The target is an N-formylmethionyl-tRNA deformylase (Def) from an uncultured Caudovirales phage. The binding site spans strands and loops bearing glycine, histidine and hydrophobic residues, together with helical segments that include a lysine-rich stretch near the C terminus.

Target sequence: MSEVISFNTDELAKPILAPEAPPQIFGLVHESHEILSKVLPEFDFANPPVNPNEFASTLVETCKAHNGYGLSANQCGFEHRVFVAGHGDNYVAYFNPEILTTSTTTSHMAEGCLSYPFLGLHITRPDTIVVKYQDFNGETHQETFDGLTARIIQHELDHLNGIVYTSRAKPLALQMSLKKRDKLMKKLRLK

The binder is a 94-residue minibinder that meets this site with its second and third helices and its C-terminal tail.

Starting sequence: DDDDDDDDDLEKLLKKLLKQFKEVVEAFKEVVEKKGNISFEEYEEIDKKFEEVFKSLSKIYKKYGGNKKVREMLEQILDPAMMMFMIVMNFFKF

Every effect described here comes from comparing how modelled interfaces score, so structures and outcomes alike are computed rather than measured. Each round makes its substitutions in the best design so far, called the template.

## Round 1: position 84

The substitution of M to A at position 84 is computed to be favorable, and the variant becomes the template. Neither side chain, on the third helix, keeps up any contact with the target. Elsewhere, binder F40 now reaches target I152 and binder F94 reaches target Y69, so the benefit may be indirect, through a small change in how the binder settles.

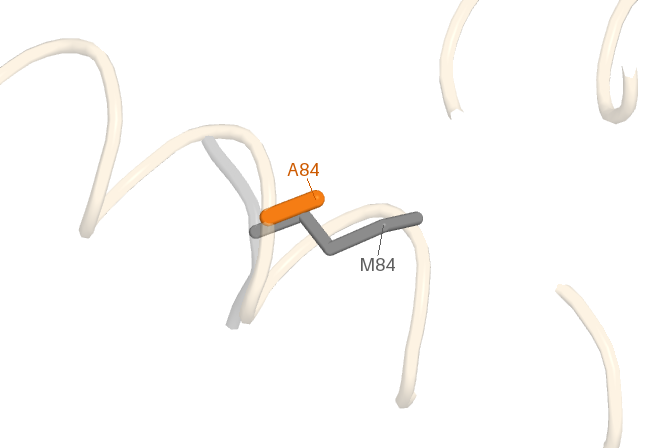
M to A at position 84, with the old side chain gray and the new one orange; target residues, blue in close-ups, are too distant to appear here. Only one of the repeated predictions is pictured each time, with dashes for its possible hydrogen bonds; the description keeps to bonds found in a majority of the models.

## Round 2: position 79

Changing D to Y at position 79 is predicted to weaken binding greatly. The aspartate, on the third helix, forms a salt bridge with target K180, whereas tyrosine only grazes that lysine. Binder E75 also loses its salt bridge to the same residue, and binder E51 its packing against target H122. A neutral ring appears to be a poor replacement for a carboxylate beside this basic helix.

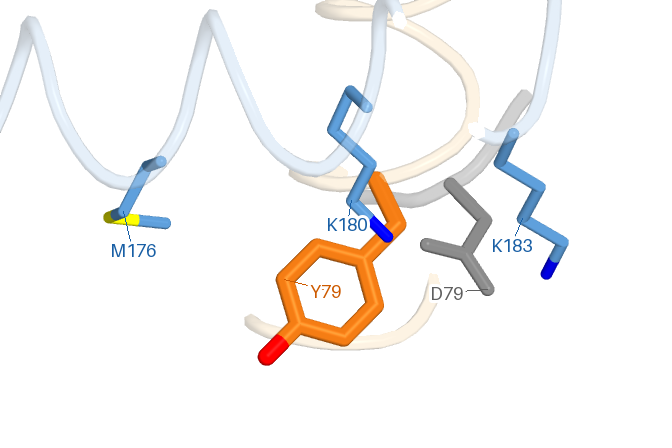
D to Y at position 79, with target M176, K180 and K183.

## Round 3: position 93

With K to R at position 93, the score is essentially unchanged, and the template keeps its lysine. In the binder's tail, both residues hydrogen-bond to the backbone of target H66, pair backbones with Y69 and lie against C113 and L114. Arginine also touches target G112, to no evident benefit. The two long, basic side chains seem interchangeable here.

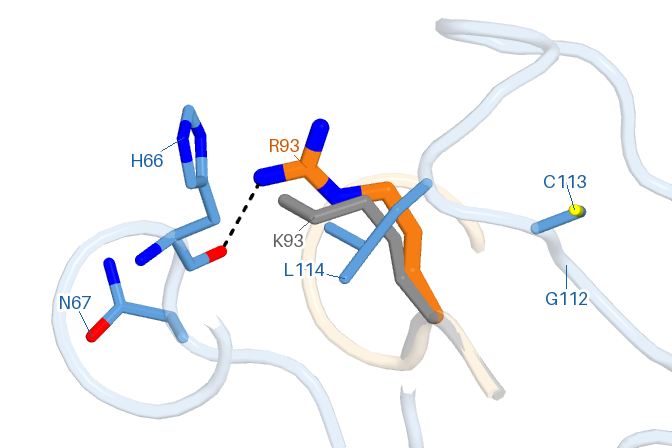
K to R at position 93, with target H66, N67, G112, C113 and L114.

## Round 4: positions 43 and 90

Together, Y to L at position 43 and N to I at position 90 are far inferior by the score. In the template, binder Y43 rests on target M109 and L148 and hydrogen-bonds to the backbone of A110, while binder N90 touches target F118 and bonds to its backbone. The variant cannot be placed reliably on the target. Neither new side chain can form hydrogen bonds, which is a plausible cause, but their effects cannot be separated.

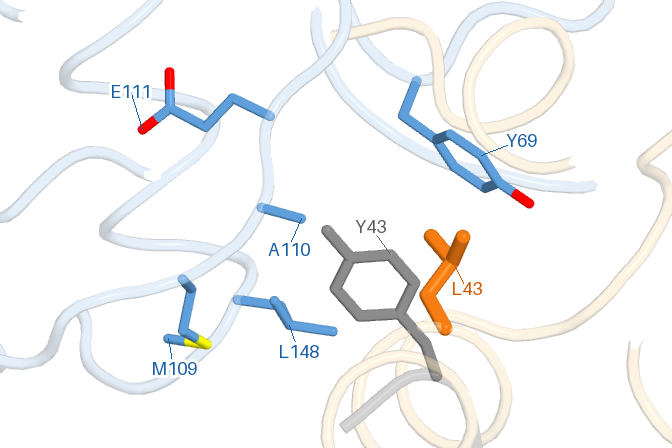
Y to L at position 43, with target Y69, M109, A110, E111 and L148.

## Round 5: positions 92 and 93

The pairing of F to M at position 92 with K to L at position 93 is computed to be unfavorable. Methionine keeps the contact with target Y69 and adds a main-chain hydrogen bond with G112. Leucine preserves the backbone pairing with target Y69 and the packing against C113 and L114, but lacks the lysine's bond to the H66 backbone. The cost could lie in losing the charged side chain, the aromatic ring or both.

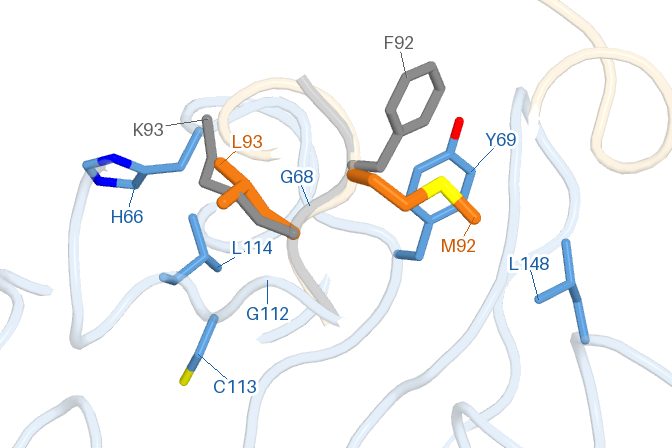
F to M at position 92 and K to L at position 93, with target residues including H66, Y69, G112 and L114.

## Round 6: positions 47 and 51

Binding is predicted to weaken sharply with D to Y at position 47 and E to Q at position 51. Both original acids sit on the second helix and hydrogen-bond to target H122, and the aspartate also bonds to the backbone of target A110. No dependable arrangement emerges for the variant. Tyrosine may be too bulky beside these strands, although the removal of negative charge could also matter.

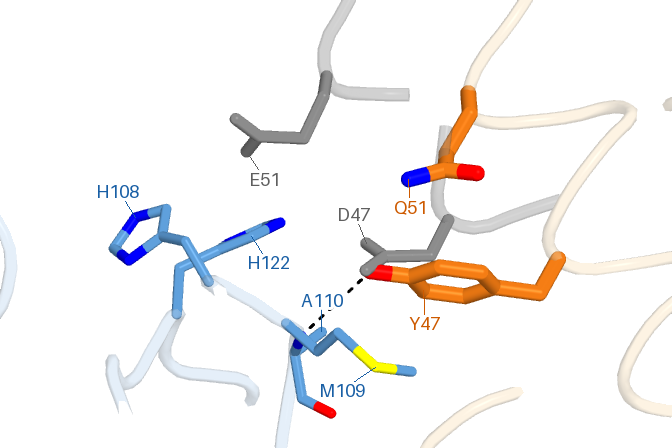
D to Y at position 47 and E to Q at position 51, with target H108, M109, A110 and H122.

## Round 7: positions 86 and 90

A variant with M to L at position 86 and N to L at position 90 is computed to be strongly unfavorable. On the third helix, binder L86 gives up target S177 and gains L119 and G120. Binder L90 still touches target F118 but cannot make the asparagine's hydrogen bond to its backbone. Leaving that backbone group without its partner may be costly, though this round does not isolate either substitution.

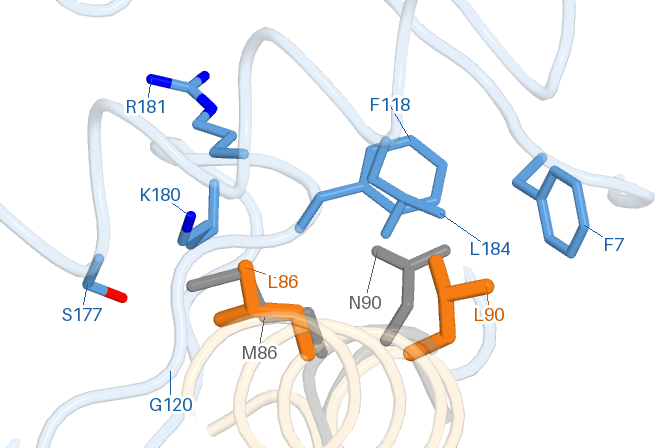
M to L at position 86 and N to L at position 90, with target residues including F118, G120, S177 and R181.

## Round 8: position 47

The substitution of D to S at position 47 is predicted to strengthen binding and is carried forward. Serine keeps the packing on target A110 and the hydrogen bond to its backbone, and now engages target H122 through its own main chain.

Nearby, binder E51, F54 and F85 gain packing against target H108, H122 and L121, respectively. The hydrogen bonds from binder E51 to target H122 and from binder K93 to target H66 disappear. A smaller polar side chain may let the binder sit more snugly on the strands while preserving the bond to target A110.

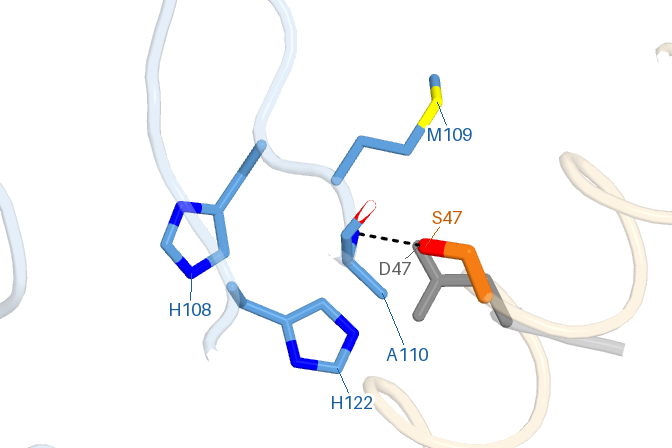
D to S at position 47, with target H108, M109, A110 and H122.

## Round 9: positions 44 and 85

Combining E to I at position 44 with F to T at position 85 gives a design that is greatly inferior by the score. In the template, binder E44 lies against target M109, and binder F85 covers target A110, G120, L121 and H122. The variant's placement is too uncertain to assign new contacts. Threonine is probably too small to replace the ring, but the isoleucine may contribute as well.

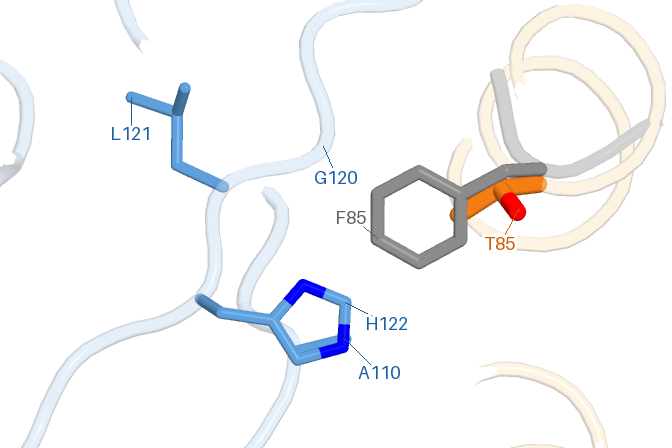
F to T at position 85, with target A110, G120, L121 and H122.

## Round 10: position 47

Changing S to E at position 47 is computed to be highly unfavorable. Glutamate still touches target A110 and hydrogen-bonds to H122, but the bond to the A110 backbone is gone. Binder E51 and F54 also lose their packing on the target's strand histidines. Since aspartate is tolerated here, the likely problem is length rather than charge.

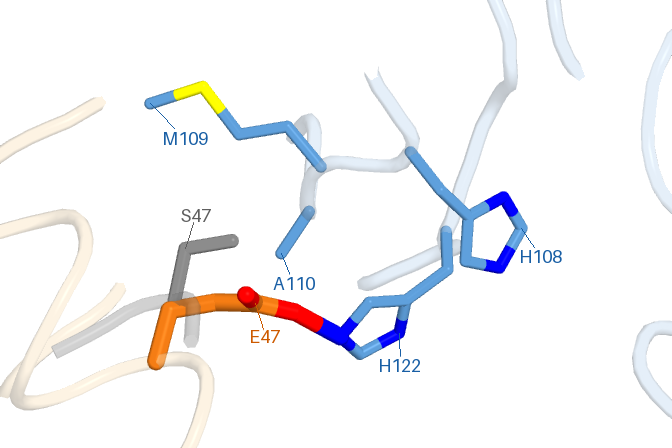
S to E at position 47, with target H108, M109, A110 and H122.

## Round 11: position 51

The substitution of E to D at position 51 is about neutral by the score and is not retained. The shorter acid stays against target H122 but no longer reaches H108. Other contacts shift both ways: binder M86 gains target K180 and R181, while binder F85 loses target L121 and binder F92 its main-chain bond with target G112. Either acid seems adequate at this position.

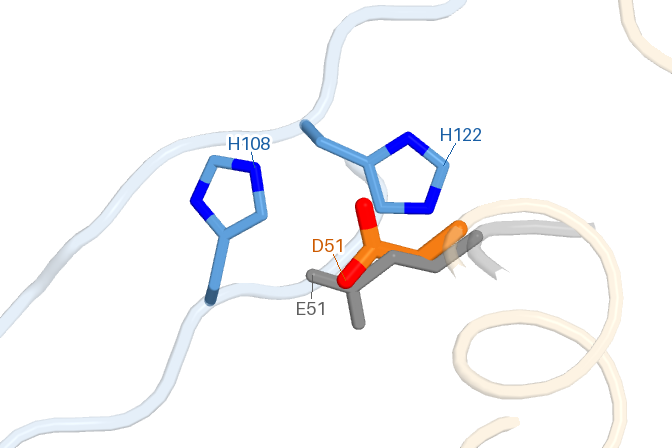
E to D at position 51, with target H108 and H122.

## Round 12: position 79

Tried again on the template that now carries S47, D to Y at position 79 is predicted to weaken binding severely. This time the ring does pack against target K180, but the salt bridge is still forfeited, and binder F85 loses target L121. Packing on the lysine apparently cannot make up for pairing with its charge.

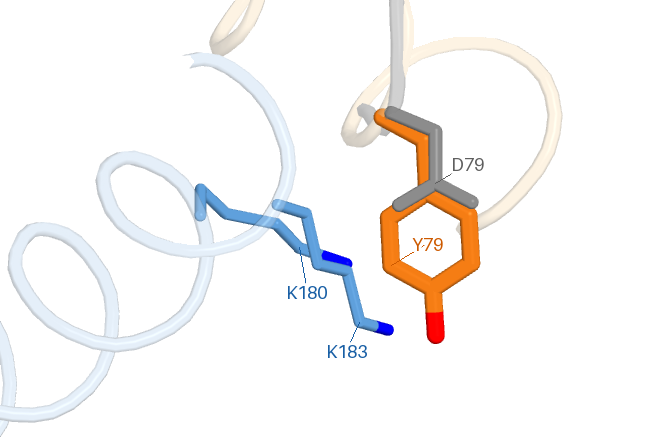
D to Y at position 79, with target K180 and K183.

## Round 13: position 83

Predicted binding is about the same after M to E at position 83, so the template stands. Glutamate preserves the methionine's contact with target L184 and adds a salt bridge with K187. That gain may be offset by the cost of drawing a charge out of water next to a leucine. An added salt bridge does not necessarily improve a design.

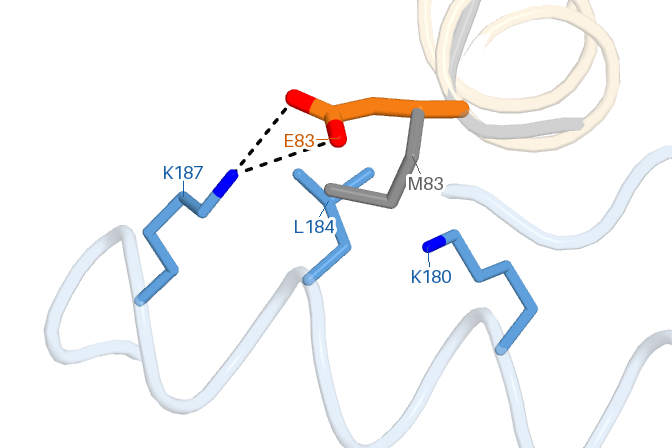
M to E at position 83, with target K180, L184 and K187.

## Round 14: positions 79 and 94

The combination of D to Y at position 79 and F to N at position 94 is far inferior by the score. In the template, binder D79 pairs with target K180, and binder F94 nestles among target Y69, E111, L148, R151, I152 and H155. The variant has no well-defined position on the target. Asparagine would probably fill that pocket poorly, but the tyrosine substitution is very damaging alone, so the share of position 94 is unknown.

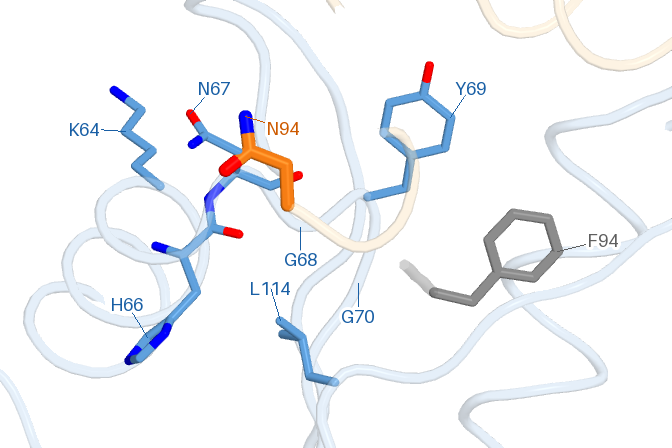
F to N at position 94, with the variant laid onto the earlier design's pose, near target residues including H66, Y69, G70 and L114.

## Round 15: positions 86 and 92

A design with M to L at position 86 and F to L at position 92 is superior by the score and becomes the template. Binder L86 keeps target L119 and G120 and trades F118 and S177 for K180 and R181, whose long aliphatic stems can suit a leucine. Binder L92 stays on target Y69 but loses the main-chain bond with G112.

Elsewhere, the backbone of binder I38 gains a hydrogen bond to target H87, and binder Y43 gains packing on target Y69 and A110. Neither substitution can be credited alone. Because L86 is acceptable here, however, the loss of binder N90 becomes the likelier explanation for round 7.

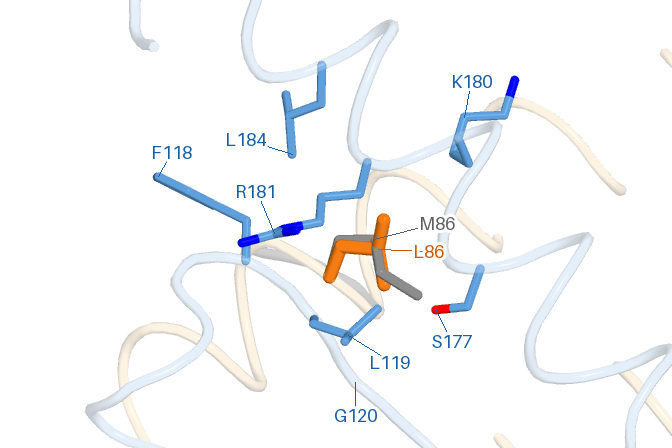
M to L at position 86, with target residues including L119, G120, K180 and R181.

## Round 16: position 86

Changing L to Y at position 86 is predicted to weaken binding. Tyrosine keeps target G120 and K180, gains F118 and hydrogen-bonds to S177, but gives up L119 and R181. Binder M82 also loses its contact with target S177. The rigid ring may fit between the target's loop and helix less well than leucine or methionine does.

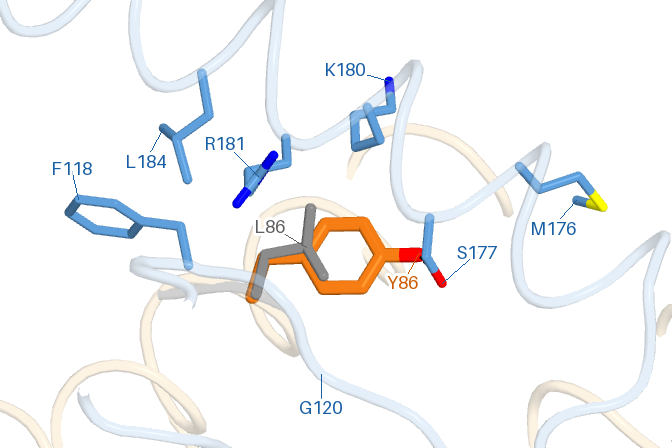
L to Y at position 86, with target residues including F118, G120, S177 and K180.

## Round 17: position 47

The substitution of S to M at position 47 is computed to be very unfavorable. Methionine touches target A110 but has none of the serine's hydrogen bonds. Binder Y43 loses its packing on target A110, and binder E51 comes away from target H108 and H122. New contacts from binder I38 and F40 do not compensate. As with glutamate, a long side chain appears to displace the second helix from the strands.

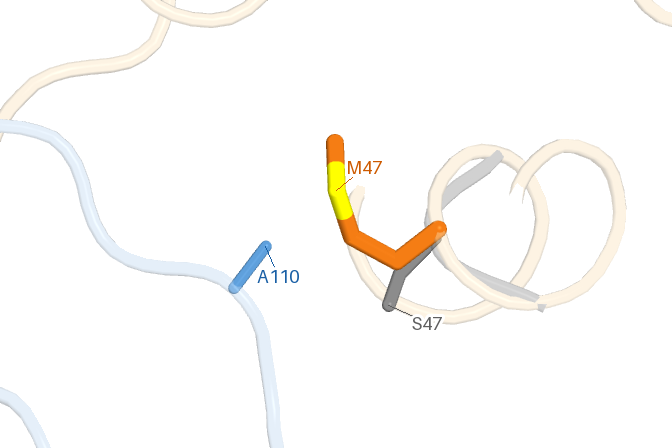
S to M at position 47 beside target A110, with the old binder laid onto the new pose.

## Round 18: positions 47 and 91

With S to A at position 47 and F to L at position 91, binding is predicted to weaken greatly. Alanine only brushes target M109 and A110 and lacks the serine's hydrogen bonds, while binder Y43, E51 and F85 each lose some packing on the strands. Position 91 has only marginal contact with target N67 before and after. The missing hydroxyl is thus the likelier cause, suggesting that small size alone is insufficient, although the substitutions are not tested separately.

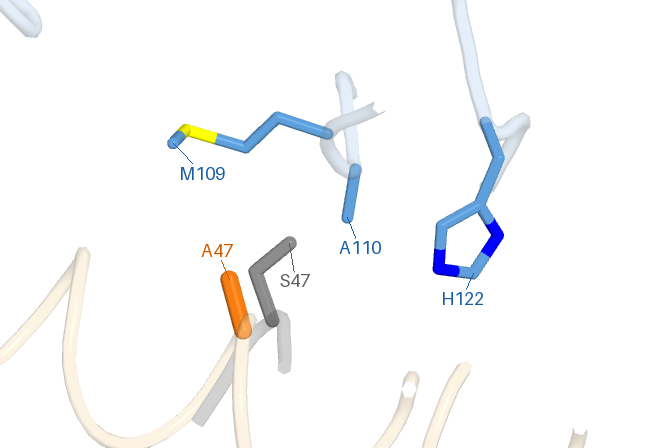
S to A at position 47, with target M109, A110 and H122.

## The resulting design and the target's preferences

The best design is the template from round 15, which is far superior to the start by the score. It carries D to S at position 47, M to A at position 84, M to L at position 86 and F to L at position 92, and its interface is predicted with confidence.

Final sequence: DDDDDDDDDLEKLLKKLLKQFKEVVEAFKEVVEKKGNISFEEYEEISKKFEEVFKSLSKIYKKYGGNKKVREMLEQILDPAMMAFLIVMNFLKF

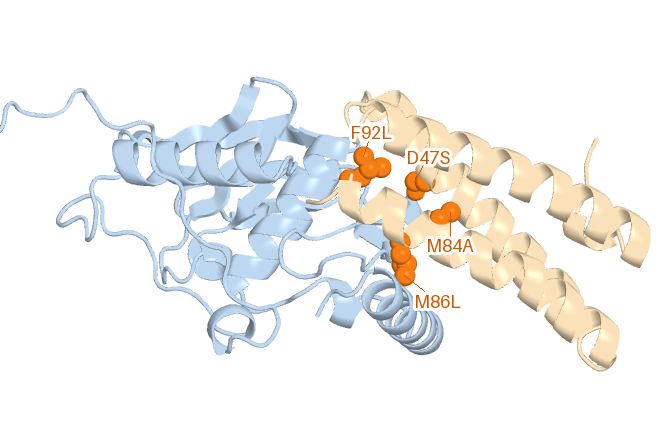
The whole final complex, with the target pale blue, the binder pale orange and the side chains that differ from the start as orange spheres.

On the binder's second helix, the predictions favor a short polar residue at position 47 that can hydrogen-bond to the backbone of target A110, with serine ahead of aspartate. Aromatic residues flank it: binder F40 and Y43 lie on target Y69 and L148, and binder F54 on target H122. Position 51 accepts either acid.

On the third helix, the predictions favor aspartate at position 79 to pair with target K180, and leucine over tyrosine at position 86. Paired substitutions suggest, less firmly, keeping the ring of binder F85 and the amide of binder N90, which bonds to the backbone of target F118. Alanine is preferred to methionine at position 84, away from the target, while position 83 takes methionine or glutamate. In the tail, binder L92 rests on target Y69, position 93 accepts lysine or arginine, and binder F94 occupies the pocket beside target L148, I152 and H155, although its contribution is never isolated.

The changes most clearly disfavored are a long side chain at position 47 and tyrosine in place of the acid at position 79. More tentatively, the predictions argue against nonpolar replacements at binder positions 43, 47 and 90, where the favored side chains hydrogen-bond to the target's backbone.